# Fitting a minibinder to a PemK/MazF family toxin

The surface this minibinder covers is made of a helix, the strands beside it and a few loop residues. It mixes hydrophobic side chains with positively charged arginines, and it belongs to a type II toxin-antitoxin system PemK/MazF family toxin from Gryllotalpicola.

Target sequence: MGVLAVGEIVAVDFPFTDGSRLKRRPAMVVASMTRGDAVVSYITSQPQPGSVLLPSRFVSTTGGGLPLDSFIRPEKLYTVGPSAVVRRLGEADRRVVHEVLARLRELFTPR

Starting binder, 63 residues: DRLEKQLDKLKEAVKNSKNAPLSEKERIQLDGAFVALAFQARGNEKLLKKVNKALIEFDKVQQ

Here is the predicted structure of the unmutated complex.
Amino acid sequence: MGVLAVGEIVAVDFPFTDGSRLKRRPAMVVASMTRGDAVVSYITSQPQPGSVLLPSRFVSTTGGGLPLDSFIRPEKLYTVGPSAVVRRLGEADRRVVHEVLARLRELFTPR
Amino acid sequence: DRLEKQLDKLKEAVKNSKNAPLSEKERIQLDGAFVALAFQARGNEKLLKKVNKALIEFDKVQQ
């Protein structure tokens, strides 16, 4: 898997809380890190306060895209290595990417 | 240290963008690099303040 770029939508295998199995979920790459690691924001099918709408039409279909409208949870961040990334699903529209990054900047801004 | 060196690299990229404007894609990638650094700087208040100061400068240059 090549270096992941900010704005890519990827399928990631996440461990369950008990660590017994993996759960495959989409996520948006929000940062690239050294050695091919990436920080991703979790994507869910259920709207929640603070989530960012990701319409399915706003994801390119080069890797299959997303079949349904989804919601990005900017605050739910994971650092994932290359082995956890199953495949690239597509690239999100830049308007959605900008909103997610803006939310993350606010989250990390000291007050 | 390693995070401070990374911050210096990002600040240099911002400085260079004054002379060679970034495409929108390049701006997004640099923005994400700052976010990654802020994420890694969690718990280090001094470093996080430096990162956020650099982010303010980044925004000014892009306007």

None of these binders has been made or tested, so every structure and outcome is a computed prediction. In each trial, a script mutates the best design so far, called the template, and the variant is compared with it. The starting binder has no reliably predicted position on the target.

## Trial 1: p.Gln29Ile and p.Phe39Met

The binder is modified through p.Gln29Ile and p.Phe39Met, and its predicted affinity falls. Both sit in binder helix 2, where one removes a polar amide and the other an aromatic ring. Neither design can be placed with confidence, so contacts cannot explain the decline. The starting design stays as the template.

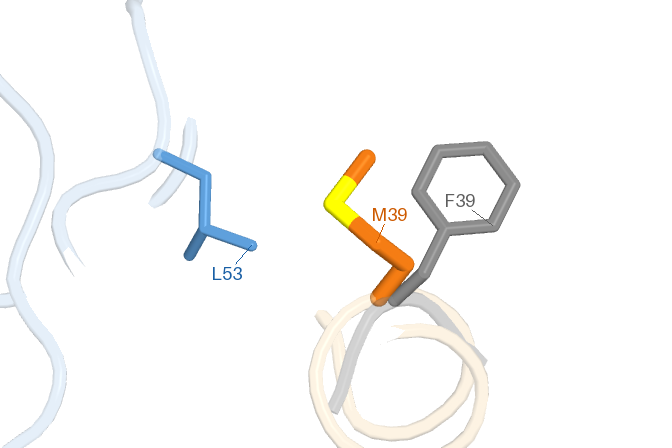
The p.Phe39Met site near target Leu53, with the old binder laid onto the new pose, the old side chain in gray, the new one in orange and the target in blue. Each close-up shows one of several predicted models, with close polar atoms joined by dashes; the description keeps to bonds found in a majority of the models.

## Trial 2: p.Asp31Glu and p.Gln40Glu

For p.Asp31Glu with p.Gln40Glu, the predicted outcome is a far tighter binder than the template. A well-defined complex now appears. On binder helix 2, Glu31 lies against target Leu101 and Arg105 and forms a salt bridge with the arginine, while Glu40 rests on target Met33.

Glutamate is one methylene longer than aspartate, which may bring the charge within reach of Arg105, although this trial cannot divide the credit. Both mutations are carried forward.

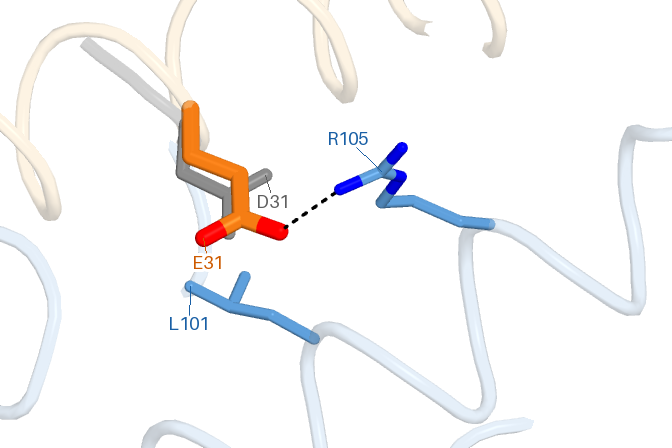
The p.Asp31Glu mutation beside target Leu101 and Arg105.

## Trial 3: p.Ile28Ala and p.Gln29Leu

As for p.Ile28Ala and p.Gln29Leu, the pair is expected to loosen binding greatly. In the template's helix 2, Ile28 contacts target Val6 and His98, while Gln29 meets target Ala5 and Val6 and hydrogen-bonds to the Val6 backbone. Alanine gives up hydrophobic bulk, and a leucine side chain cannot hydrogen-bond. Either could be why the variant has no dependable placement, and neither is kept.

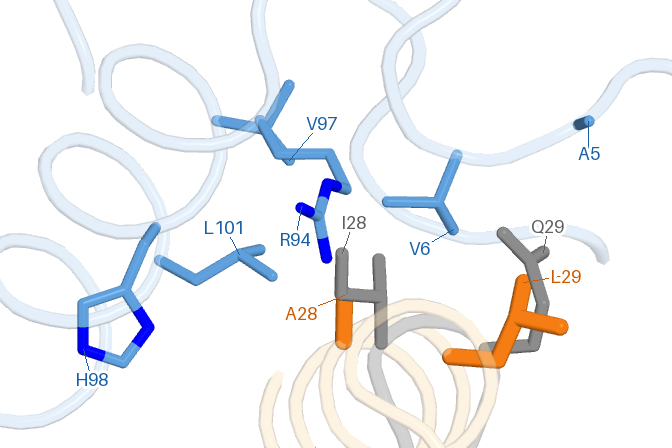
The p.Gln29Leu and p.Ile28Ala mutations among target Ala5, Val6, Arg94, Val97, His98 and Leu101.

## Trial 4: p.Asp59Phe

Modelling p.Asp59Phe suggests much poorer binding. Asp59, on binder helix 3, makes a salt bridge with target Arg105, the same arginine that binder Glu31 engages. Phenylalanine has no charge to offer, and the binding geometry becomes uncertain. The arginine seems to favor an acidic partner from this helix too, and Asp59 stays.

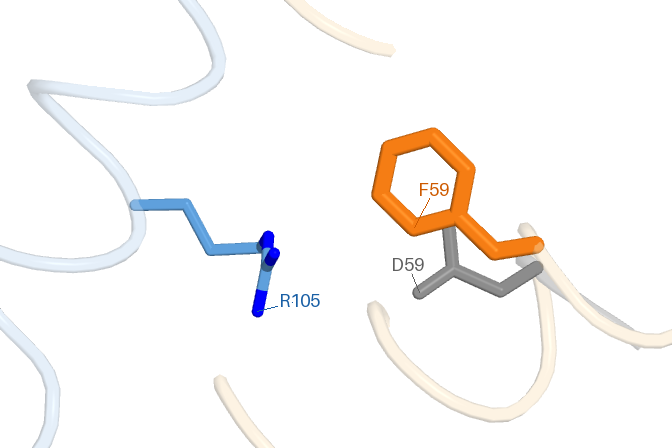
The p.Asp59Phe mutation next to target Arg105.

## Trial 5: p.Ala38Phe

With p.Ala38Phe, the binder's computed affinity drops sharply. Both the old and new side chains contact target Phe108 from helix 2, but binder Asn52 loses its hydrogen bond to the Phe108 backbone. A ring in place of a methyl group may push this part of the interface out of alignment. The template keeps alanine.

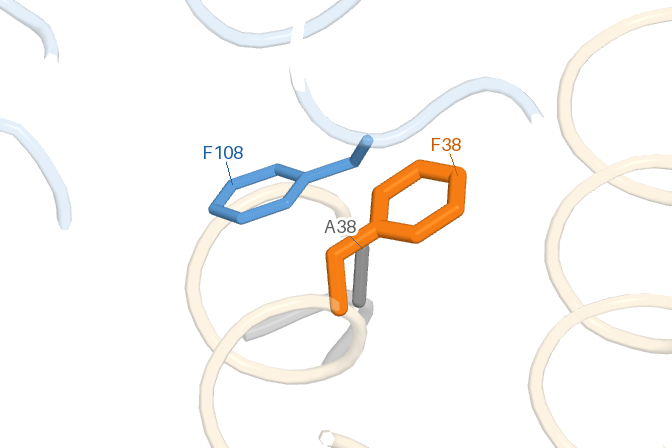
The p.Ala38Phe mutation alongside target Phe108.

## Trial 6: p.Lys25Arg and p.Gly32Lys

The variant with p.Lys25Arg and p.Gly32Lys comes out far looser than the template in the prediction. On helix 2, Lys25 only grazes target Glu91, and Gly32 sits just within reach of target Val6, Val30 and Ala31. The variant has no clear binding position and is dropped. A long, charged lysine may not fit where glycine faces these nonpolar residues, but the two effects are not separated.

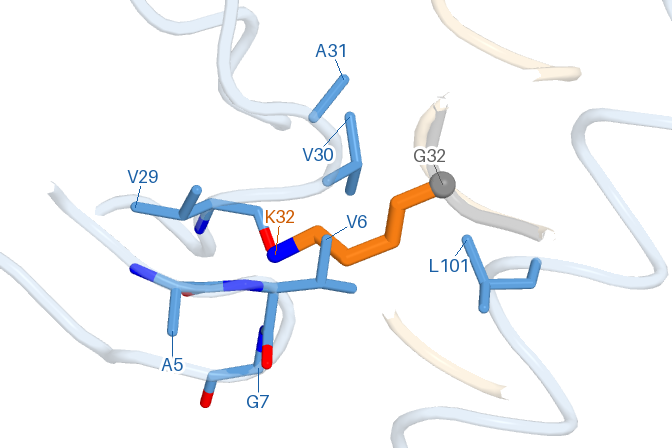
The p.Gly32Lys mutation, with the variant laid onto the earlier pose, near target Val6, Val30, Ala31 and their neighbors.

## Trial 7: p.Ile28Leu and p.Glu45Lys

Turning to p.Ile28Leu and p.Glu45Lys, the binder is predicted to hold the target more tightly. Where Ile28 meets target Val6 and His98, Leu28 leans on target Val97, and binder Gln29 loses its hydrogen bond to the Val6 backbone. Position 45, on helix 3, makes no lasting target contact as either residue.

Leucine branches farther from the backbone and may suit this patch better, though the charge reversal could also contribute. Both mutations join the template.

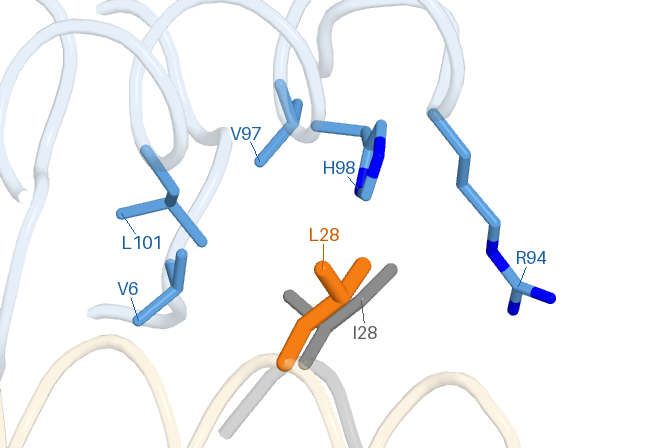
The p.Ile28Leu mutation among target Val6, Arg94, Val97, His98 and Leu101.

## Trial 8: p.Val35Ile

Evaluating p.Val35Ile points to better predicted binding. From helix 2, Val35 already nestles against target Val30, Leu104 and Arg105. Isoleucine keeps these partners and also reaches target Leu101, while binder Gln29 eases away from target Val6. The extra carbon probably fills spare hydrophobic space while preserving valine's branched shape. Ile35 is carried forward.

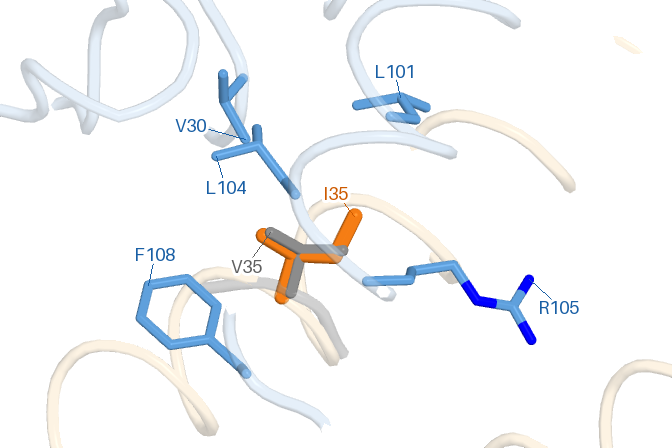
The p.Val35Ile mutation surrounded by target Val30, Leu101, Leu104, Arg105 and Phe108.

## Trial 9: p.Gly32Asn

The binder is changed through p.Gly32Asn, and its modelled affinity falls steeply. Gly32 lightly brushes target Val30 and Ala31, and with asparagine the complex is no longer reliably defined. This time the position is tested alone. Together with the earlier lysine, the result suggests that helix 2 passes too close to the target here to admit a sizeable polar side chain. Glycine stays.

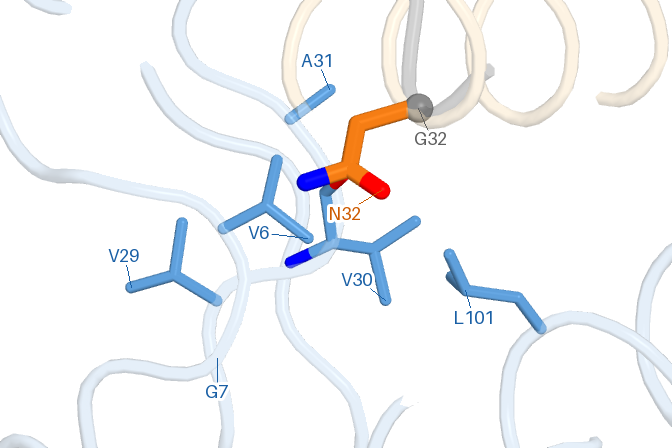
The p.Gly32Asn mutation, with the variant overlaid on the earlier pose, near target Val6, Val30, Ala31 and their neighbors.

## Trial 10: p.Gln29Asp

For p.Gln29Asp, the predicted outcome is a looser binder than the template. Gln29 now only skims target Val6, and aspartate is similarly marginal against target Ala5 and Val6. Farther along the helix, binder Ile35 loses contact with target Val30. A charge beside nonpolar residues may shift how the helix sits, though such faint contacts explain little. The mutation is set aside.

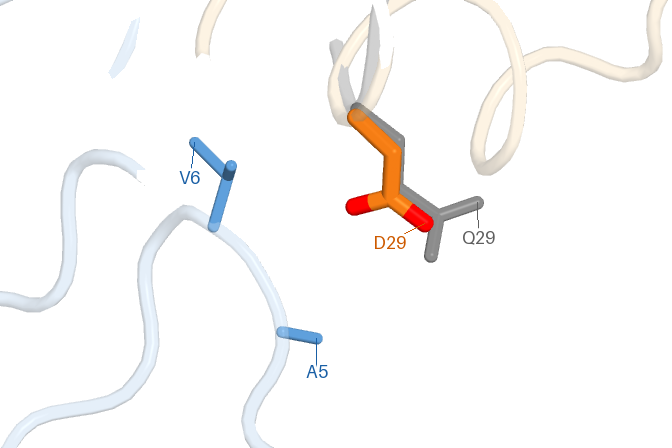
The p.Gln29Asp mutation near target Ala5 and Val6.

## Trial 11: p.Glu31Ile and p.Ala33Ser

As for p.Glu31Ile and p.Ala33Ser, the binder is expected to bind far more loosely. Ile31 still touches target Leu101 but gives up both the packing and the salt bridge with Arg105. Binder position 33 hardly meets target Ala31 in either form.

Elsewhere, binder Leu28 loses target Val6, which it reaches in the current template, and Ile35 loses target Val30. A new hydrogen bond from binder Glu24 to target His98 apparently cannot compensate, and the template stands.

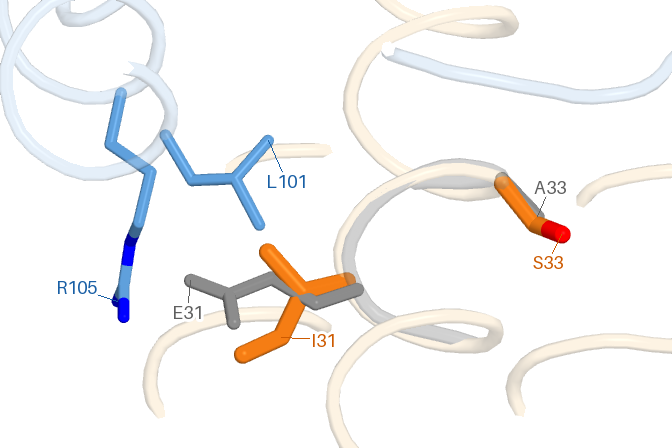
The p.Glu31Ile and p.Ala33Ser mutations with target Leu101 and Arg105.

## Trial 12: p.Ala36Gly

Modelling p.Ala36Gly suggests poorer binding. Ala36 sits lightly against target Ala31 and Val39, and glycine adds only a faint contact with target Met33. Binder Gln29 recovers its packing with target Ala5 and Val6 and its backbone hydrogen bond, but Leu28 parts from target Val6 and Ile35 from target Val30. Glycine's flexibility may unsettle helix 2, or the missing methyl may let it shift. Alanine is retained.

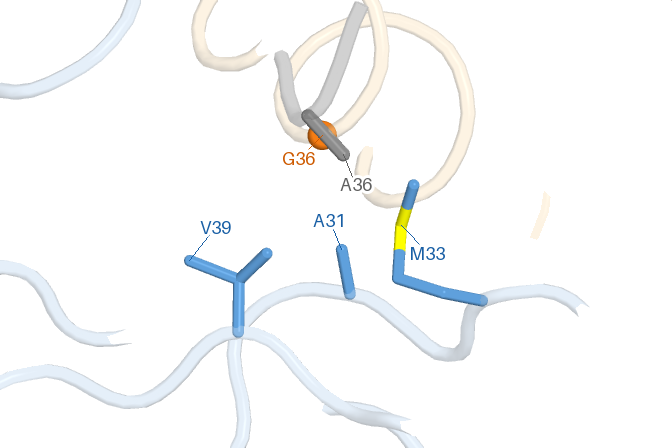
The p.Ala36Gly mutation facing target Ala31, Met33 and Val39.

## Trial 13: p.Lys49Arg and p.Asp59Glu

With p.Lys49Arg and p.Asp59Glu, predicted affinity falls a long way. Both helix 3 mutations conserve charge. Glu59 keeps the salt bridge to target Arg105, and Arg49 just reaches target Pro110, whereas lysine has no consistent partner. Binder Ile35 does lose target Val30, but the contacts do not really account for so large a decline. Neither mutation is kept.

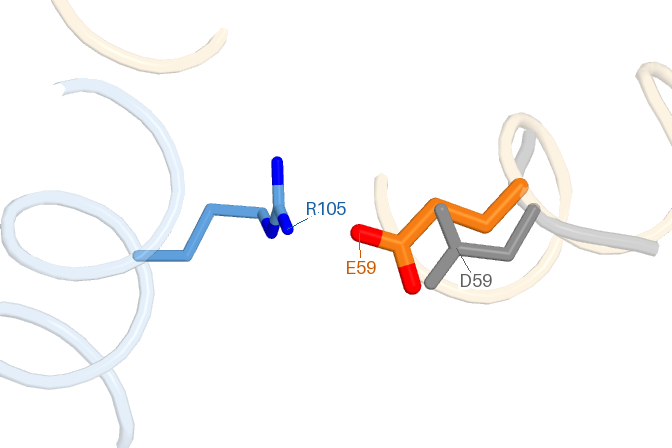
The p.Asp59Glu mutation beside target Arg105.

## Trial 14: p.Glu24Arg and p.Ile35Met

The variant with p.Glu24Arg and p.Ile35Met is computed to be far looser than the template. Glu24, on helix 2, forms a salt bridge with target Arg94. Arg24 still lies against that residue, but now sets positive charge beside positive charge. Met35 keeps target Leu104 and Arg105 while losing Val30 and Leu101.

Binder Arg42 also leaves target Phe108 and Leu55 leaves target Arg105, although Gln29 regains its hold on target Val6. Repulsion and a poorer hydrophobic fit are both plausible causes, and the pair is dropped.

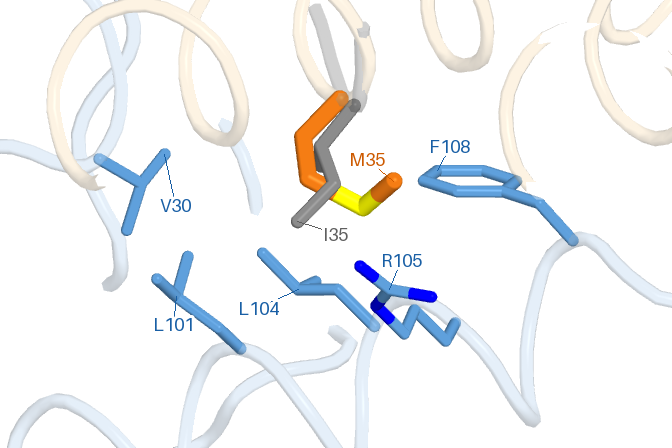
The p.Ile35Met mutation among target Val30, Leu101, Leu104, Arg105 and Phe108.

## Trial 15: p.Glu31Leu and p.Glu40Tyr

Turning to p.Glu31Leu and p.Glu40Tyr, the binder is predicted to hold the target more loosely. Leu31 retains target Leu101 but loses Arg105, salt bridge included. Glu40 only grazes target Met33 by now, whereas Tyr40 settles against target Met33 and Val39 and hydrogen-bonds to Thr79.

Binder Leu28 trades target Val6 for Leu101, and binder Asn52 and Leu55 gain target Thr109. Meanwhile, Ile35 loses target Arg105 and binder Leu48 loses target Phe108. The new contacts seem not to repay the losses, so the template is unchanged.

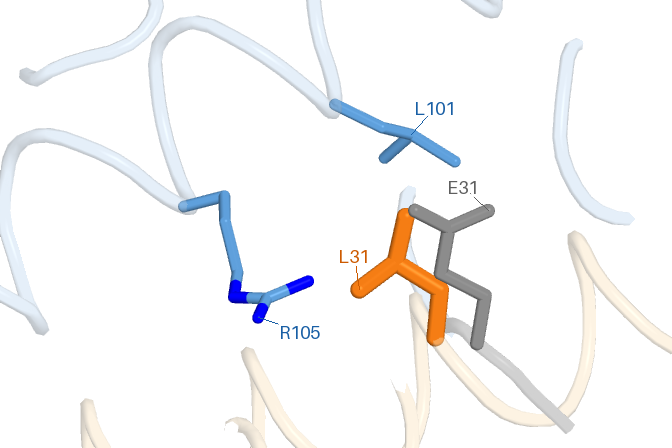
The p.Glu31Leu mutation next to target Leu101 and Arg105.

## Trial 16: p.Ile35Thr and p.Leu48Tyr

Evaluating p.Ile35Thr with p.Leu48Tyr points to much poorer predicted binding. In the template, Ile35 fits among target Val30, Leu101, Leu104 and Arg105, and Leu48 on helix 3 covers target Phe108 and Pro110. The variant cannot be positioned reliably and is discarded. Threonine is smaller and more polar than isoleucine, and tyrosine is bulkier than leucine, so either might spoil a hydrophobic fit.

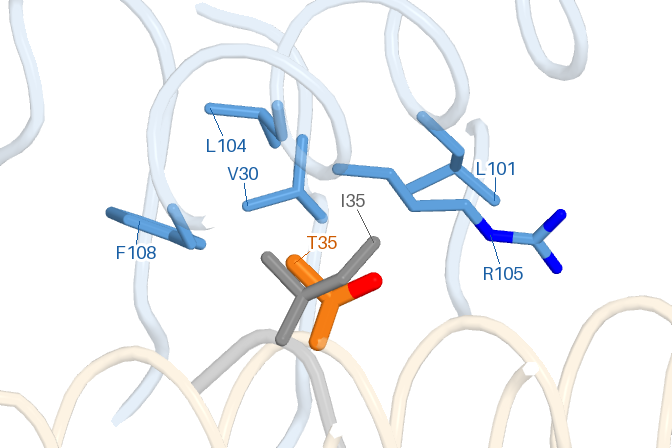
The p.Ile35Thr mutation with target Val30, Leu101, Leu104, Arg105 and Phe108.

## Trial 17: p.Phe39Gln

The binder is modified through p.Phe39Gln, and its expected affinity declines. Glutamine reaches target Leu77 and Phe108 just as phenylalanine does, but binder Ile35 slips off target Val30. Having the same neighbors does not guarantee the same interaction, and a polar amide is probably a poorer partner for these greasy residues than an aromatic ring. Phe39 stays.

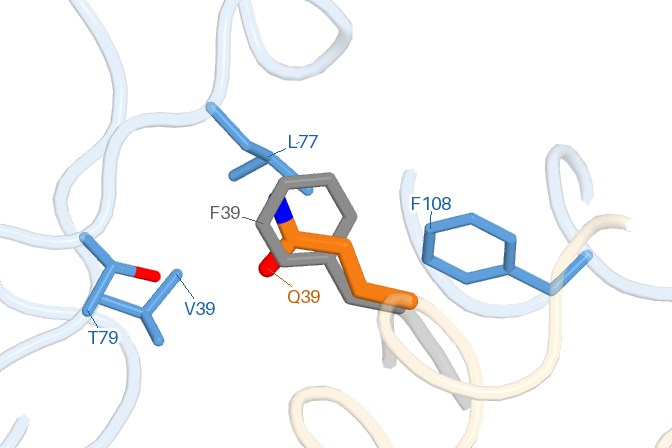
The p.Phe39Gln mutation among target Val39, Leu77, Thr79 and Phe108.

## Trial 18: p.Leu55Asn

For p.Leu55Asn, the predicted outcome is a far looser binder. Leu55, on helix 3, lies along target Arg105, and with asparagine no convincing arrangement emerges. Arginine has a hydrocarbon stem beneath its charged tip, which leucine may cover better than a small amide can. The template keeps leucine.

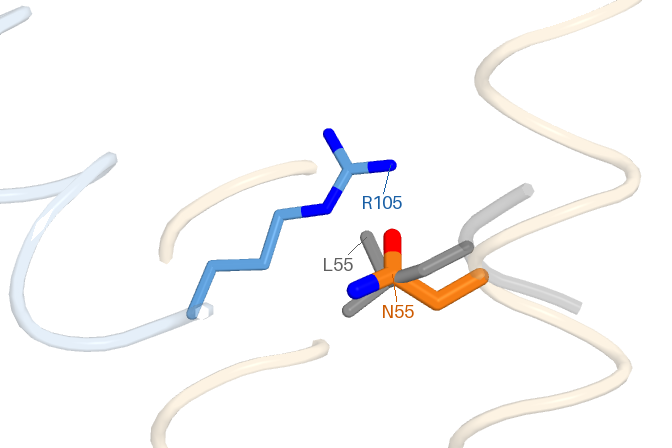
The p.Leu55Asn mutation alongside target Arg105.

## Trial 19: p.Glu31Met

As for p.Glu31Met, the binder is modelled as binding far more loosely. Methionine preserves contact with target Leu101 and Arg105 but cannot form the salt bridge. Binder Glu24 gives up packing with target Arg94 and hydrogen-bonds to target His98. Gln29 replaces Leu28 against target Val6, and Ile35 loses target Val30.

Since this mutation comes alone and keeps its local packing, it is the clearest sign that the charge at position 31 matters. Glu31 remains.

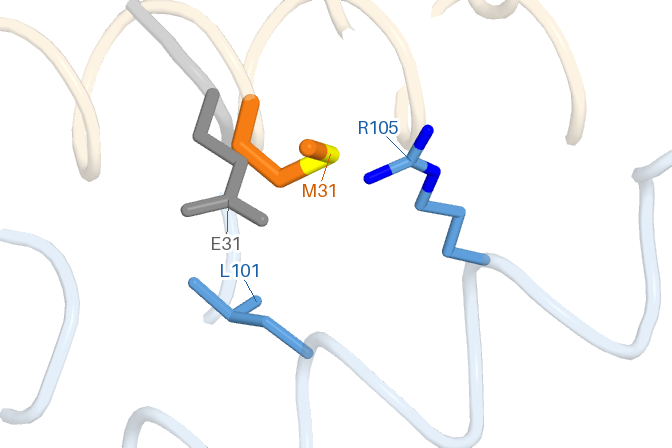
The p.Glu31Met mutation beside target Leu101 and Arg105.

## The resulting design

The best design is the one from trial 8, carrying p.Ile28Leu, p.Asp31Glu, p.Val35Ile, p.Gln40Glu and p.Glu45Lys. It is predicted to bind far better than the starting binder, with a confidently modelled interface.

Final sequence: DRLEKQLDKLKEAVKNSKNAPLSEKERLQLEGAFIALAFEARGNKKLLKKVNKALIEFDKVQQ

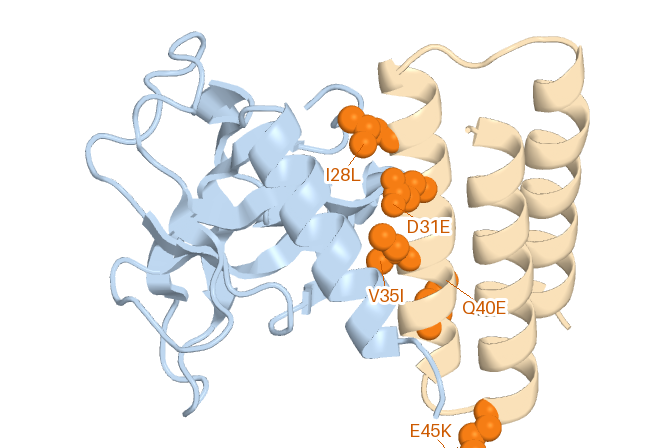
The whole final complex, with the target in pale blue, the binder in pale orange and the side chains that differ from the start as orange spheres.

## What this target wants from a binder

The predictions favor acidic side chains opposite the target's arginines. Binder Glu31 and Asp59 pair with target Arg105 while Leu55 lies against it, and binder Glu24 pairs with target Arg94. Every variant that removes one of these charges fares worse. Length may matter as well, though the swaps between aspartate and glutamate each come with a second mutation.

They also favor hydrophobic side chains of well-matched size. Isoleucine is the best residue tried at binder position 35, facing target Val30, Leu101 and Leu104, and binder Leu28 covers target Val6 and Val97. Target Phe108 is surrounded by the binder's small Ala38, aromatic Phe39, long Arg42 and aliphatic Leu48, with Asn52 hydrogen-bonding to its backbone.

On the binder, the predictions argue against sizeable polar replacements for Gly32, a large ring at 38, glycine at 36, aspartate at 29 and polar amides at 39 or 55. They favor preserving the salt bridges and the snug hydrophobic center over trading them for extra contacts at the edge.